# Minibinder variants against a bacterial DUF4236 domain-containing protein

Target, a bacterial DUF4236 domain-containing protein: MGPDLRGVLLGLVEVYQRQERWQDAIACLEKLRRLEPDDVVVKLSLAELLLDAHPGDKNICQKVVRLAEGIENDTSIHAALLLYKARALHGLGLLDAARETLTAALRRKKGRSEELLRALRYERALVYEDLGQRRRSRSELEKLYAEDPDYEDVAERLGL

Starting binder: MENLSEEELAELIDRVGEELSEADKSEYSAFRQILRLLQQAAMNLGSEELINEALDVFFKFIGV

Structure prediction before any mutation:
């Protein structure tokens, strides 16, 4: 794809996101993805927007799982896409698959984004809770609280 | 974003983080694409450190 077309599409995504026109932003990212199917950052952007724009939509969750198909834990960007894959699997009620995806993404901690690692652990705590593994869930939440007492809703979930 | 040095990219990531730290949550959507561009630029430079810094900003404020 020529640099001018990529630049135009990315510029439109920025404009549409600033205007909260999520469907228009998604359509531009879909065009980018079809033109550059191996671009992991485009996949990451698309997965995030799809899940944010359509919370709880199982058709969208299935689309995100397909979008992230075959992604390995190569870099922090890849691990971020695995986070959204796991969120989608979680939304589909595929709890064991979600846990496995998060555990694979957490297997590499050295040289990784610390905030991403916290997000992966937080999501896994939510999956553990839905699996009925309350002890594992609370253990993850307690560690997150010790690192940052204001992290998300961790204090609330711990009853503090 | 396209011909940024590592030094310039690091500065932009820091500046975006500062803006987000002062921003209202209703303003976060305006920074999503900017942060993705910074992540792409860090990927293009091959800088694991800058990739992590750009993702740190994103996941601290936007992407939980």
């Amino acid at each position: 794809m020529g640099p001018d077309l990529r630049g135009v599409l990315l510029g439109l995504v920025e404009v549409y996101q600033r205007q909260e026109r999520w469907q228009d932003a998604i359509a531009c990212l879909e065009k980018l993805r079809r033109l550059e199917p191996d671009d992991v950052v485009v996949k990451l952007s698309l997965a995030e927007l799809l899940l944010d724009a359509h919370p709880g939509d199982k058709n969208i969750c299935q689309k995100v799982v397909r979008l992230a198909e075959g992604i390995e834990n190569d870099t922090s960007i890849h691990a971020a896409l695995l986070l959204y894959k796991a969120r989608a699997l979680h939304g589909l009620g595929l709890l064991d698959a979600a846990r496995e995806t998060l555990t694979a993404a957490l297997r590499r901690k050295k040289g990784r984004s610390e905030e991403l690692l916290r997000a992966l652990r937080y999501e896994r705590a939510l999956v553990y809770e839905d699996l009925g593994q309350r002890r594992r869930s609370r253990s993850e939440l307690e560690k997150l609280y010790a690192e940052d007492p204001d992290y998300e809703d961790v204090a609330e979930r711990l009853g503090l | 974003m396209e011909n940024l040095s590592e030094e310039e990219l690091a500065e932009l990531i820091d500046r975006v983080g500062e803006e987000l730290s002062e921003a209202d949550k209703s303003e976060y959507s305006a920074f999503r694409q900017i942060l993705r561009l910074l992540q792409q630029a860090a990927m293009n430079l091959g800088s694991e450190e800058l990739i992590n810094e750009a993702l740190d900003v994103f996941f601290k404020f936007i992407g939980v």

All structures and effects on binding were computed by a model, and none was measured.

## 1. S29A and V64R

Binder Ser29, in helix 2, had no stable target contact, while the C-terminal Val64 rested against target Glu152. Mutating both left predicted binding about the same, and the starting design remained the parent. Ala29 grazed target Gln17 and Arg18. Arg64 formed a salt bridge with target Asp148 and touched Tyr151, but contacts from a potentially mobile chain end may count for little.

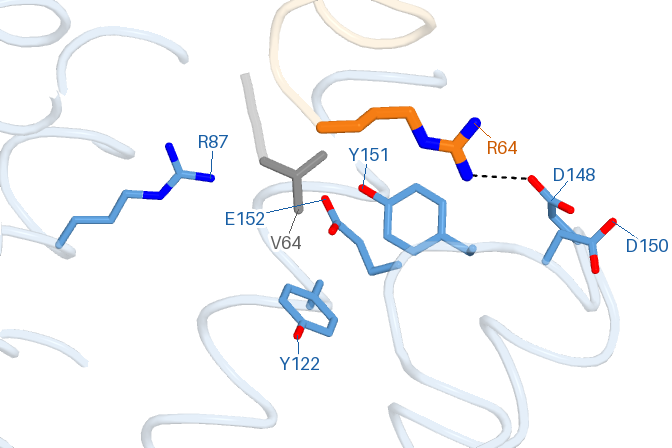
V64R near target Asp148, Tyr151 and Glu152, with the old side chain gray, the new one orange and target residues blue. Only one of the repeated predictions is pictured each time, with dashes for its possible hydrogen bonds; a bond that most other predictions lack is treated as absent in the text.

## 2. S29P

The binder's noncontacting Ser29 was changed to proline. This variant outperformed the parent in silico and replaced it. Pro29 only brushed target Gln17 and Trp22, but binder Arg32 gained contacts with target Gln17 and Leu49. Proline, which can suit the beginning of a helix, may have helped position the following turn.

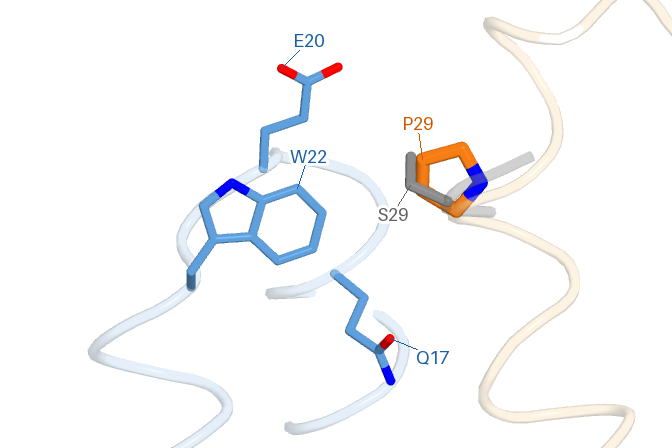
S29P beside target Gln17, Glu20 and Trp22.

## 3. V64K

Binder Val64, lying against target Glu152, became lysine. Predicted affinity was essentially unchanged, and the parent was retained. Lys64 touched the same glutamate without forming a salt bridge, so the added charge apparently contributed little.

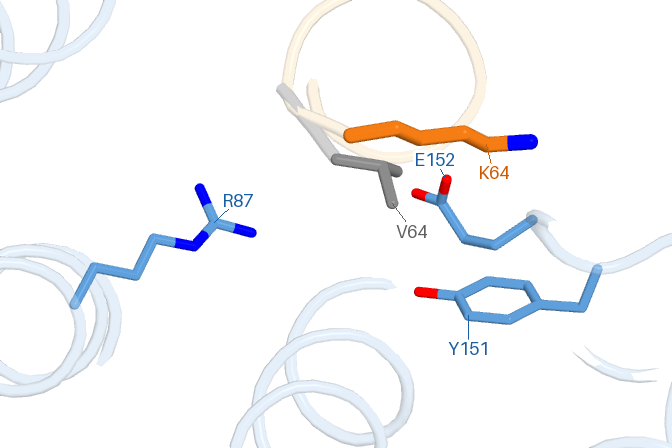
V64K with target Arg87, Tyr151 and Glu152.

## 4. Q33K and L37E

In binder helix 2, Gln33 contacted target Glu14, and Leu37 contacted target Leu10. The double mutant was less likely to bind, by the model, and was discarded. Lys33 touched target Leu10 and Glu14, while Glu37 traded its hydrophobic contact for a salt bridge with target Arg6. Binder Arg32 also lost target Gln17 and Leu49. The new ion pair may not have repaid the lost packing, although neither mutation was tested alone.

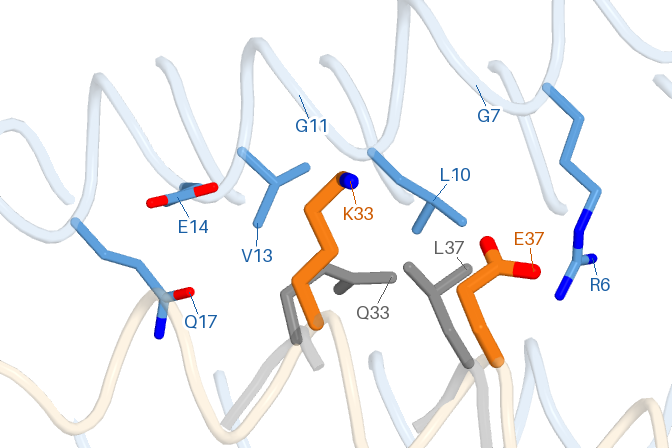
Q33K and L37E facing target Arg6, Leu10 and Glu14.

## 5. R36F and V64K

Binder Arg36, in helix 2, lay across target Val41, Leu44 and Ser45 and hydrogen-bonded to the serine; binder Val64 touched target Glu152. Together, the mutations were expected to enhance affinity, and both were carried forward. Phe36 gave up the hydrogen bond but covered the same three residues plus target Glu48, while Lys64 stayed against Glu152. Because V64K alone had been neutral, R36F probably supplied the gain, its ring suiting this largely nonpolar patch.

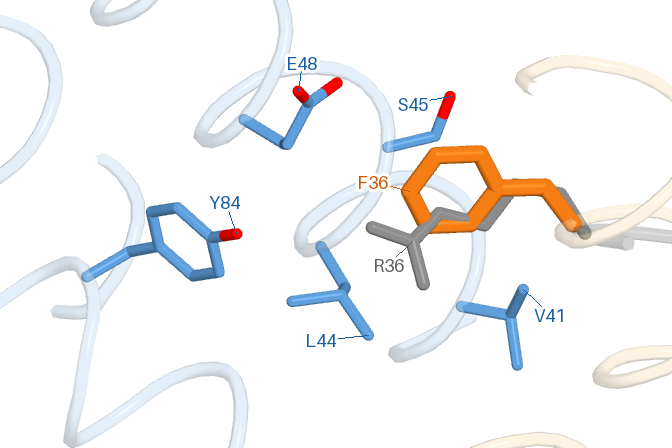
R36F over target Val41, Leu44, Ser45 and Glu48.

## 6. R32K and Q39M

Binder Arg32 touched target Gln17 and formed salt bridges with Glu48 and Asp52. Two turns along helix 2, binder Gln39 met target Val41 and Ile77. The variant was predicted to strengthen binding greatly and became the parent. Lys32 kept both salt bridges and added a hydrogen bond to target Gln17, while Met39 offered the valine and isoleucine a nonpolar partner. Binder Leu37 also regained contact with target Leu10. Either mutation could account for the gain.

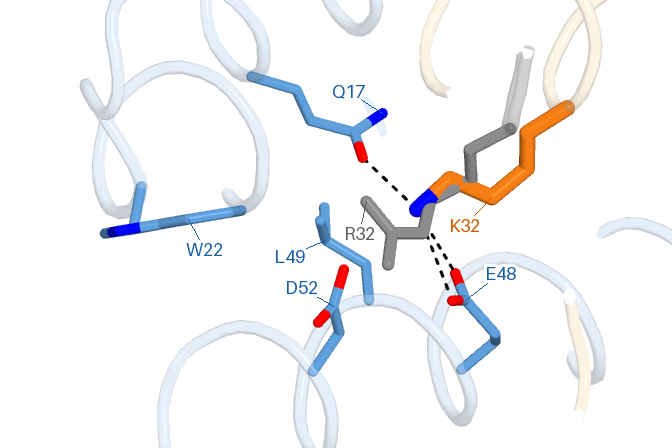
R32K among target Gln17, Glu48 and Asp52.

## 7. Q40A and K64Q

Binder Gln40, in helix 2, hydrogen-bonded to target Arg6 and touched Val41; binder Lys64 lay against target Glu152. By the model, this variant was about as likely to bind as the parent, which was kept. Ala40 scarcely reached either partner, and Gln64 maintained the terminal contact. Neither the hydrogen bond nor the positive charge seemed essential.

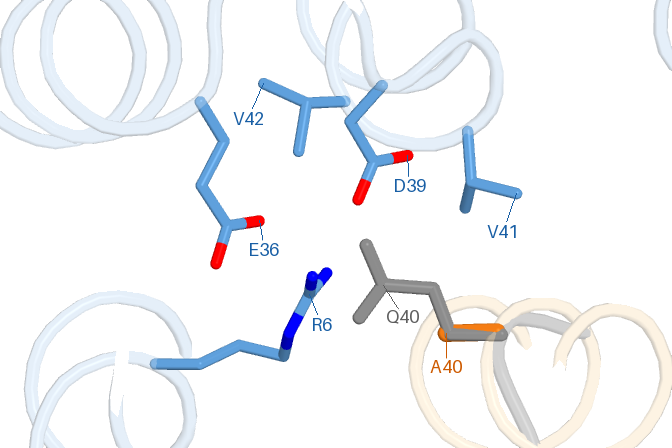
Q40A near target Arg6, Asp39 and Val41.

## 8. Q33E and F36L

Binder Gln33 contacted target Leu10, Val13 and Glu14, and binder Phe36 covered target Val41, Leu44 and Ser45. Mutating the pair was expected to reduce affinity, so the parent stood. Glu33 gained a hydrogen bond to target Gln17 but lost Leu10, and Leu36 no longer reached target Leu44. Binder Lys32 also lost its salt bridge to target Asp52. Reduced nonpolar coverage, an acid beside target Glu14, or both may have been responsible.

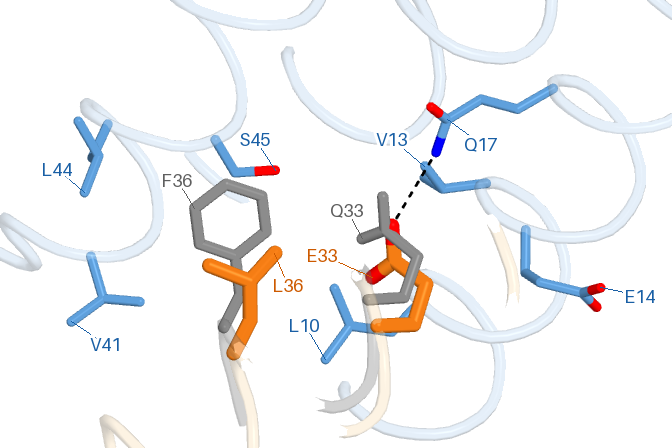
Q33E and F36L with target Glu14, Gln17, Val41 and Leu44.

## 9. E27N and I51F

Binder Glu27, early in helix 2, only skimmed target Arg18, while binder Ile51, in helix 3, sat against target Ile77. The variant underperformed in silico and was dropped. Asn27 hydrogen-bonded to target Arg18, and Phe51 touched target Ser76 and Ile77. However, binder Met39 and Met43 both lost Ile77, and binder Asn52 lost a hydrogen bond to the target Ser113 backbone. The bulky ring may have displaced these neighbors, though its effect was not isolated.

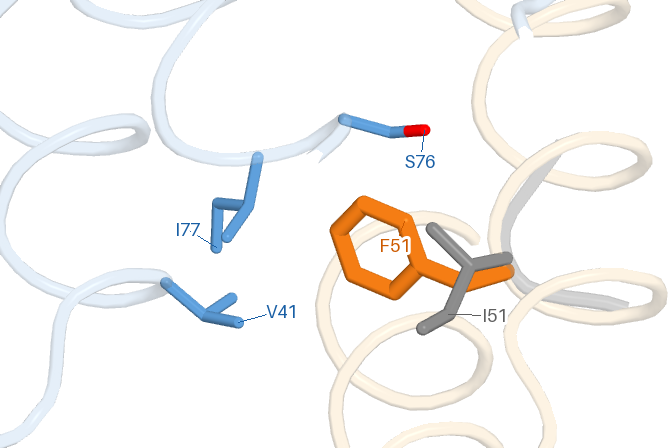
I51F beside target Val41, Ser76 and Ile77.

## 10. L55P and K64Y

Binder Leu55, in the middle of helix 3, nestled against target Ser76, Ile77 and Ser113, and binder Lys64 touched target Glu152. These mutations were predicted to weaken binding severely and were rejected. The model could not place the binder reliably, leaving new contacts unknown. Proline within a helix removes a backbone hydrogen bond and tends to cause a kink, making L55P the more plausible cause, although K64Y could not be excluded.

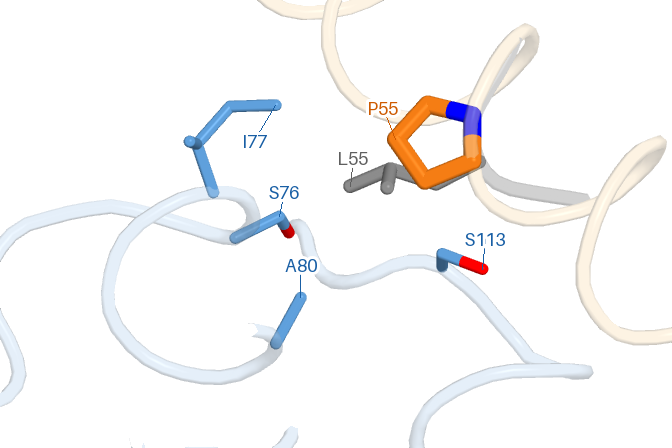
L55P near target Ser76, Ile77 and Ser113, with the variant superposed on the parent's pose.

## 11. F36W and K64E

Binder Phe36 rested on target Val41, Leu44 and Ser45, and binder Lys64 on target Glu152. The model judged the variant less likely to bind, and the parent was retained. Trp36 kept the existing contacts and added target Glu48. Glu64 made a backbone hydrogen bond to target Arg87 as binder Gly63 lost its own, and brought negative charge close to target Glu152. Repulsion was one possible explanation, but the larger ring may also have fitted poorly.

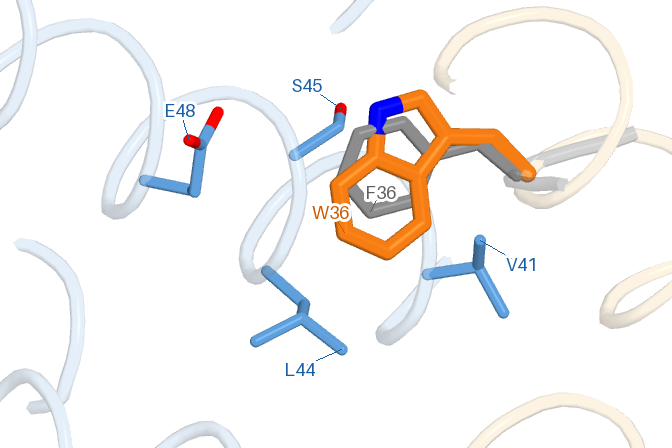
F36W over target Val41, Leu44, Ser45 and Glu48.

## 12. L55N and F59Y

On binder helix 3, Leu55 contacted target Ser76, Ile77 and Ser113, while Phe59 lay among target Ala80, Leu83, Tyr84, Glu115 and Leu116. Changing both was expected to reduce affinity sharply, and neither mutation was kept. No reliable bound arrangement emerged. Both added polar groups to a largely hydrophobic region, where shedding water was probably costly; their separate effects remained unknown.

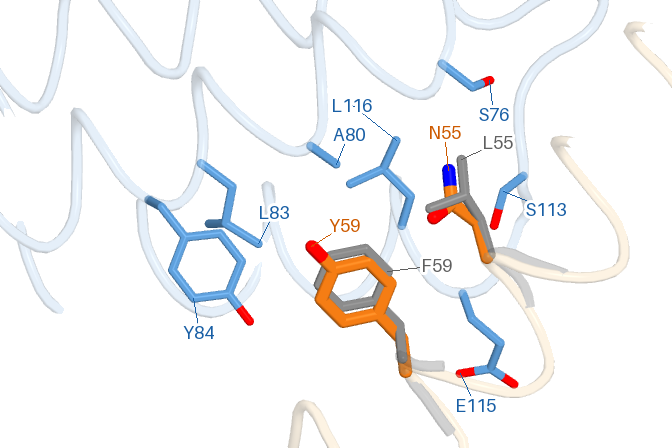
L55N and F59Y near target Ser76, Ala80, Leu83 and Leu116, with the variant overlaid on the parent's pose.

## 13. A30K and I51V

Binder Ala30, in helix 2, touched target Glu14, and binder Ile51 touched target Ile77. The variant was more likely to bind, by the model, and became the parent. Lys30 and Val51 kept the same partners, so the contacts did not explain the gain. Positive charge near target Glu14 or less bulk beside target Ile77 might have helped.

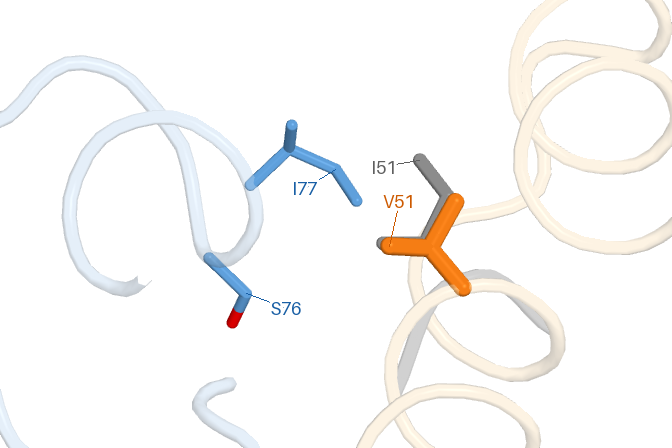
I51V next to target Ser76 and Ile77.

## 14. N3G and Q40A

Binder Asn3, in the N-terminal loop, made no lasting target contact, and binder Gln40 touched target Val41. The variant roughly matched the parent in silico and was not adopted. Gly3 likewise lacked a partner, and Ala40 only grazed the valine. Hydrogen bonds appeared from binder Gln33 to target Gln17 and from the binder Ser26 backbone to target Arg18, without evident net benefit.

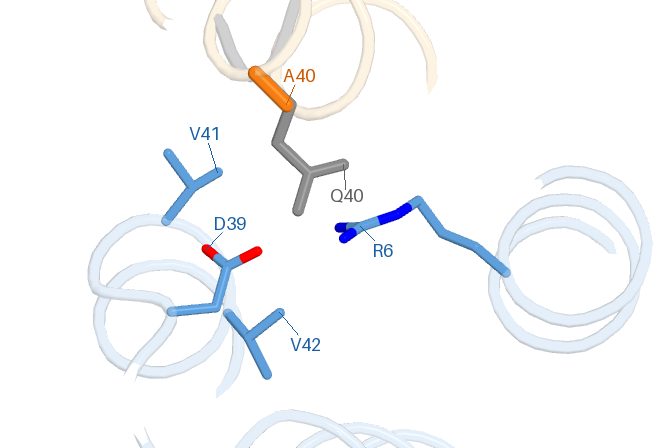
Q40A with target Arg6, Asp39 and Val41.

## 15. E27D and N44E

Neither Glu27 nor Asn44, toward opposite ends of binder helix 2, contacted the target consistently in this parent. The two mutations were predicted to weaken binding and were discarded. Asp27 formed a salt bridge with target Arg18, and Glu44 brushed target Arg6. These seemingly favorable contacts did not account for the decline.

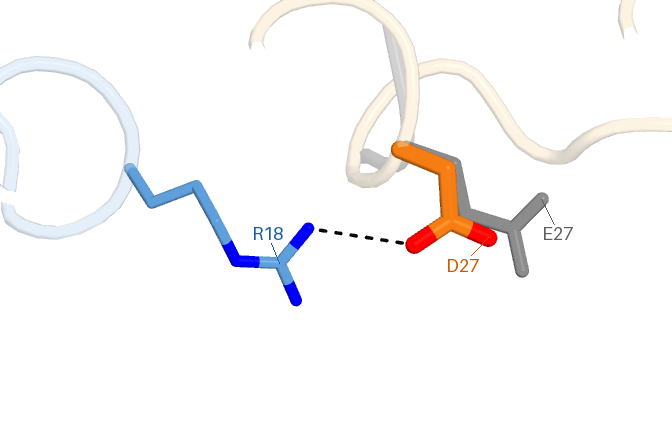
E27D beside target Arg18.

## 16. S21K and Q40A

Binder Ser21, in helix 1, had no persistent target partner, while binder Gln40 lay against target Val41. Expected affinity hardly changed, and the parent stayed. Lys21 gained no stable contact, and Ala40 made only marginal ones with target Arg6 and Val41. A third neutral result with Q40A suggested that the glutamine was dispensable.

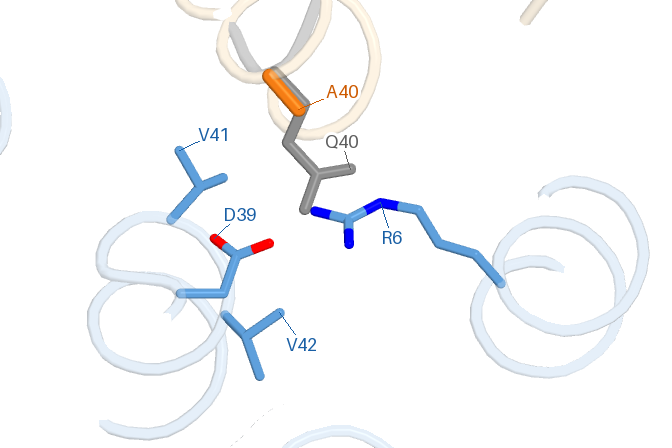
Q40A alongside target Arg6, Val41 and Val42.

## Final design

Variant 13 was the best overall, carrying S29P, A30K, R32K, R36F, Q39M, I51V and V64K. Its interface was modelled with confidence, and it was predicted to bind far more strongly than the starting design.

Final binder: MENLSEEELAELIDRVGEELSEADKSEYPKFKQILFLLMQAAMNLGSEELVNEALDVFFKFIGK

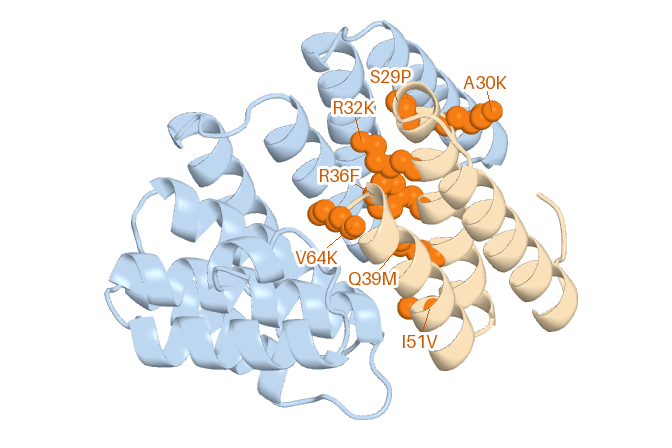
The final complex, with the target pale blue, the binder pale orange and side chains that differ from the start as orange spheres.

## What the predictions favored

Binder helices 2 and 3 carried the interface. On helix 2, the predictions favored proline at 29, a lysine at 32 paired with target Glu48 and Asp52, and phenylalanine at 36 over target Val41 and Leu44. Binder Gln33 and Leu37 were retained against the target stretch from Leu10 to Glu14, and Lys30 lay beside that glutamate.

Target Ile77 was surrounded by nonpolar binder residues: Met39, Met43, Val51 and Leu55. Binder Phe59 occupied the adjoining hydrophobic patch around target Ala80, Leu83 and Leu116. Binder Asn52 and Asp56, never mutated, hydrogen-bonded to the target backbone between Gly111 and Glu115. Binder position 40 tolerated alanine, and position 64 accepted several side chains.

Although the evidence came from paired mutations, the predictions argued most strongly against proline at binder position 55 and added polarity at 55 and 59. They also disfavored variants with charge at 33 or 37, leucine or tryptophan at 36, a bulky ring at 51, shorter side chains at 27, or an acid at 44 or 64. Extra salt bridges at the edge of the interface did not reliably improve predicted binding.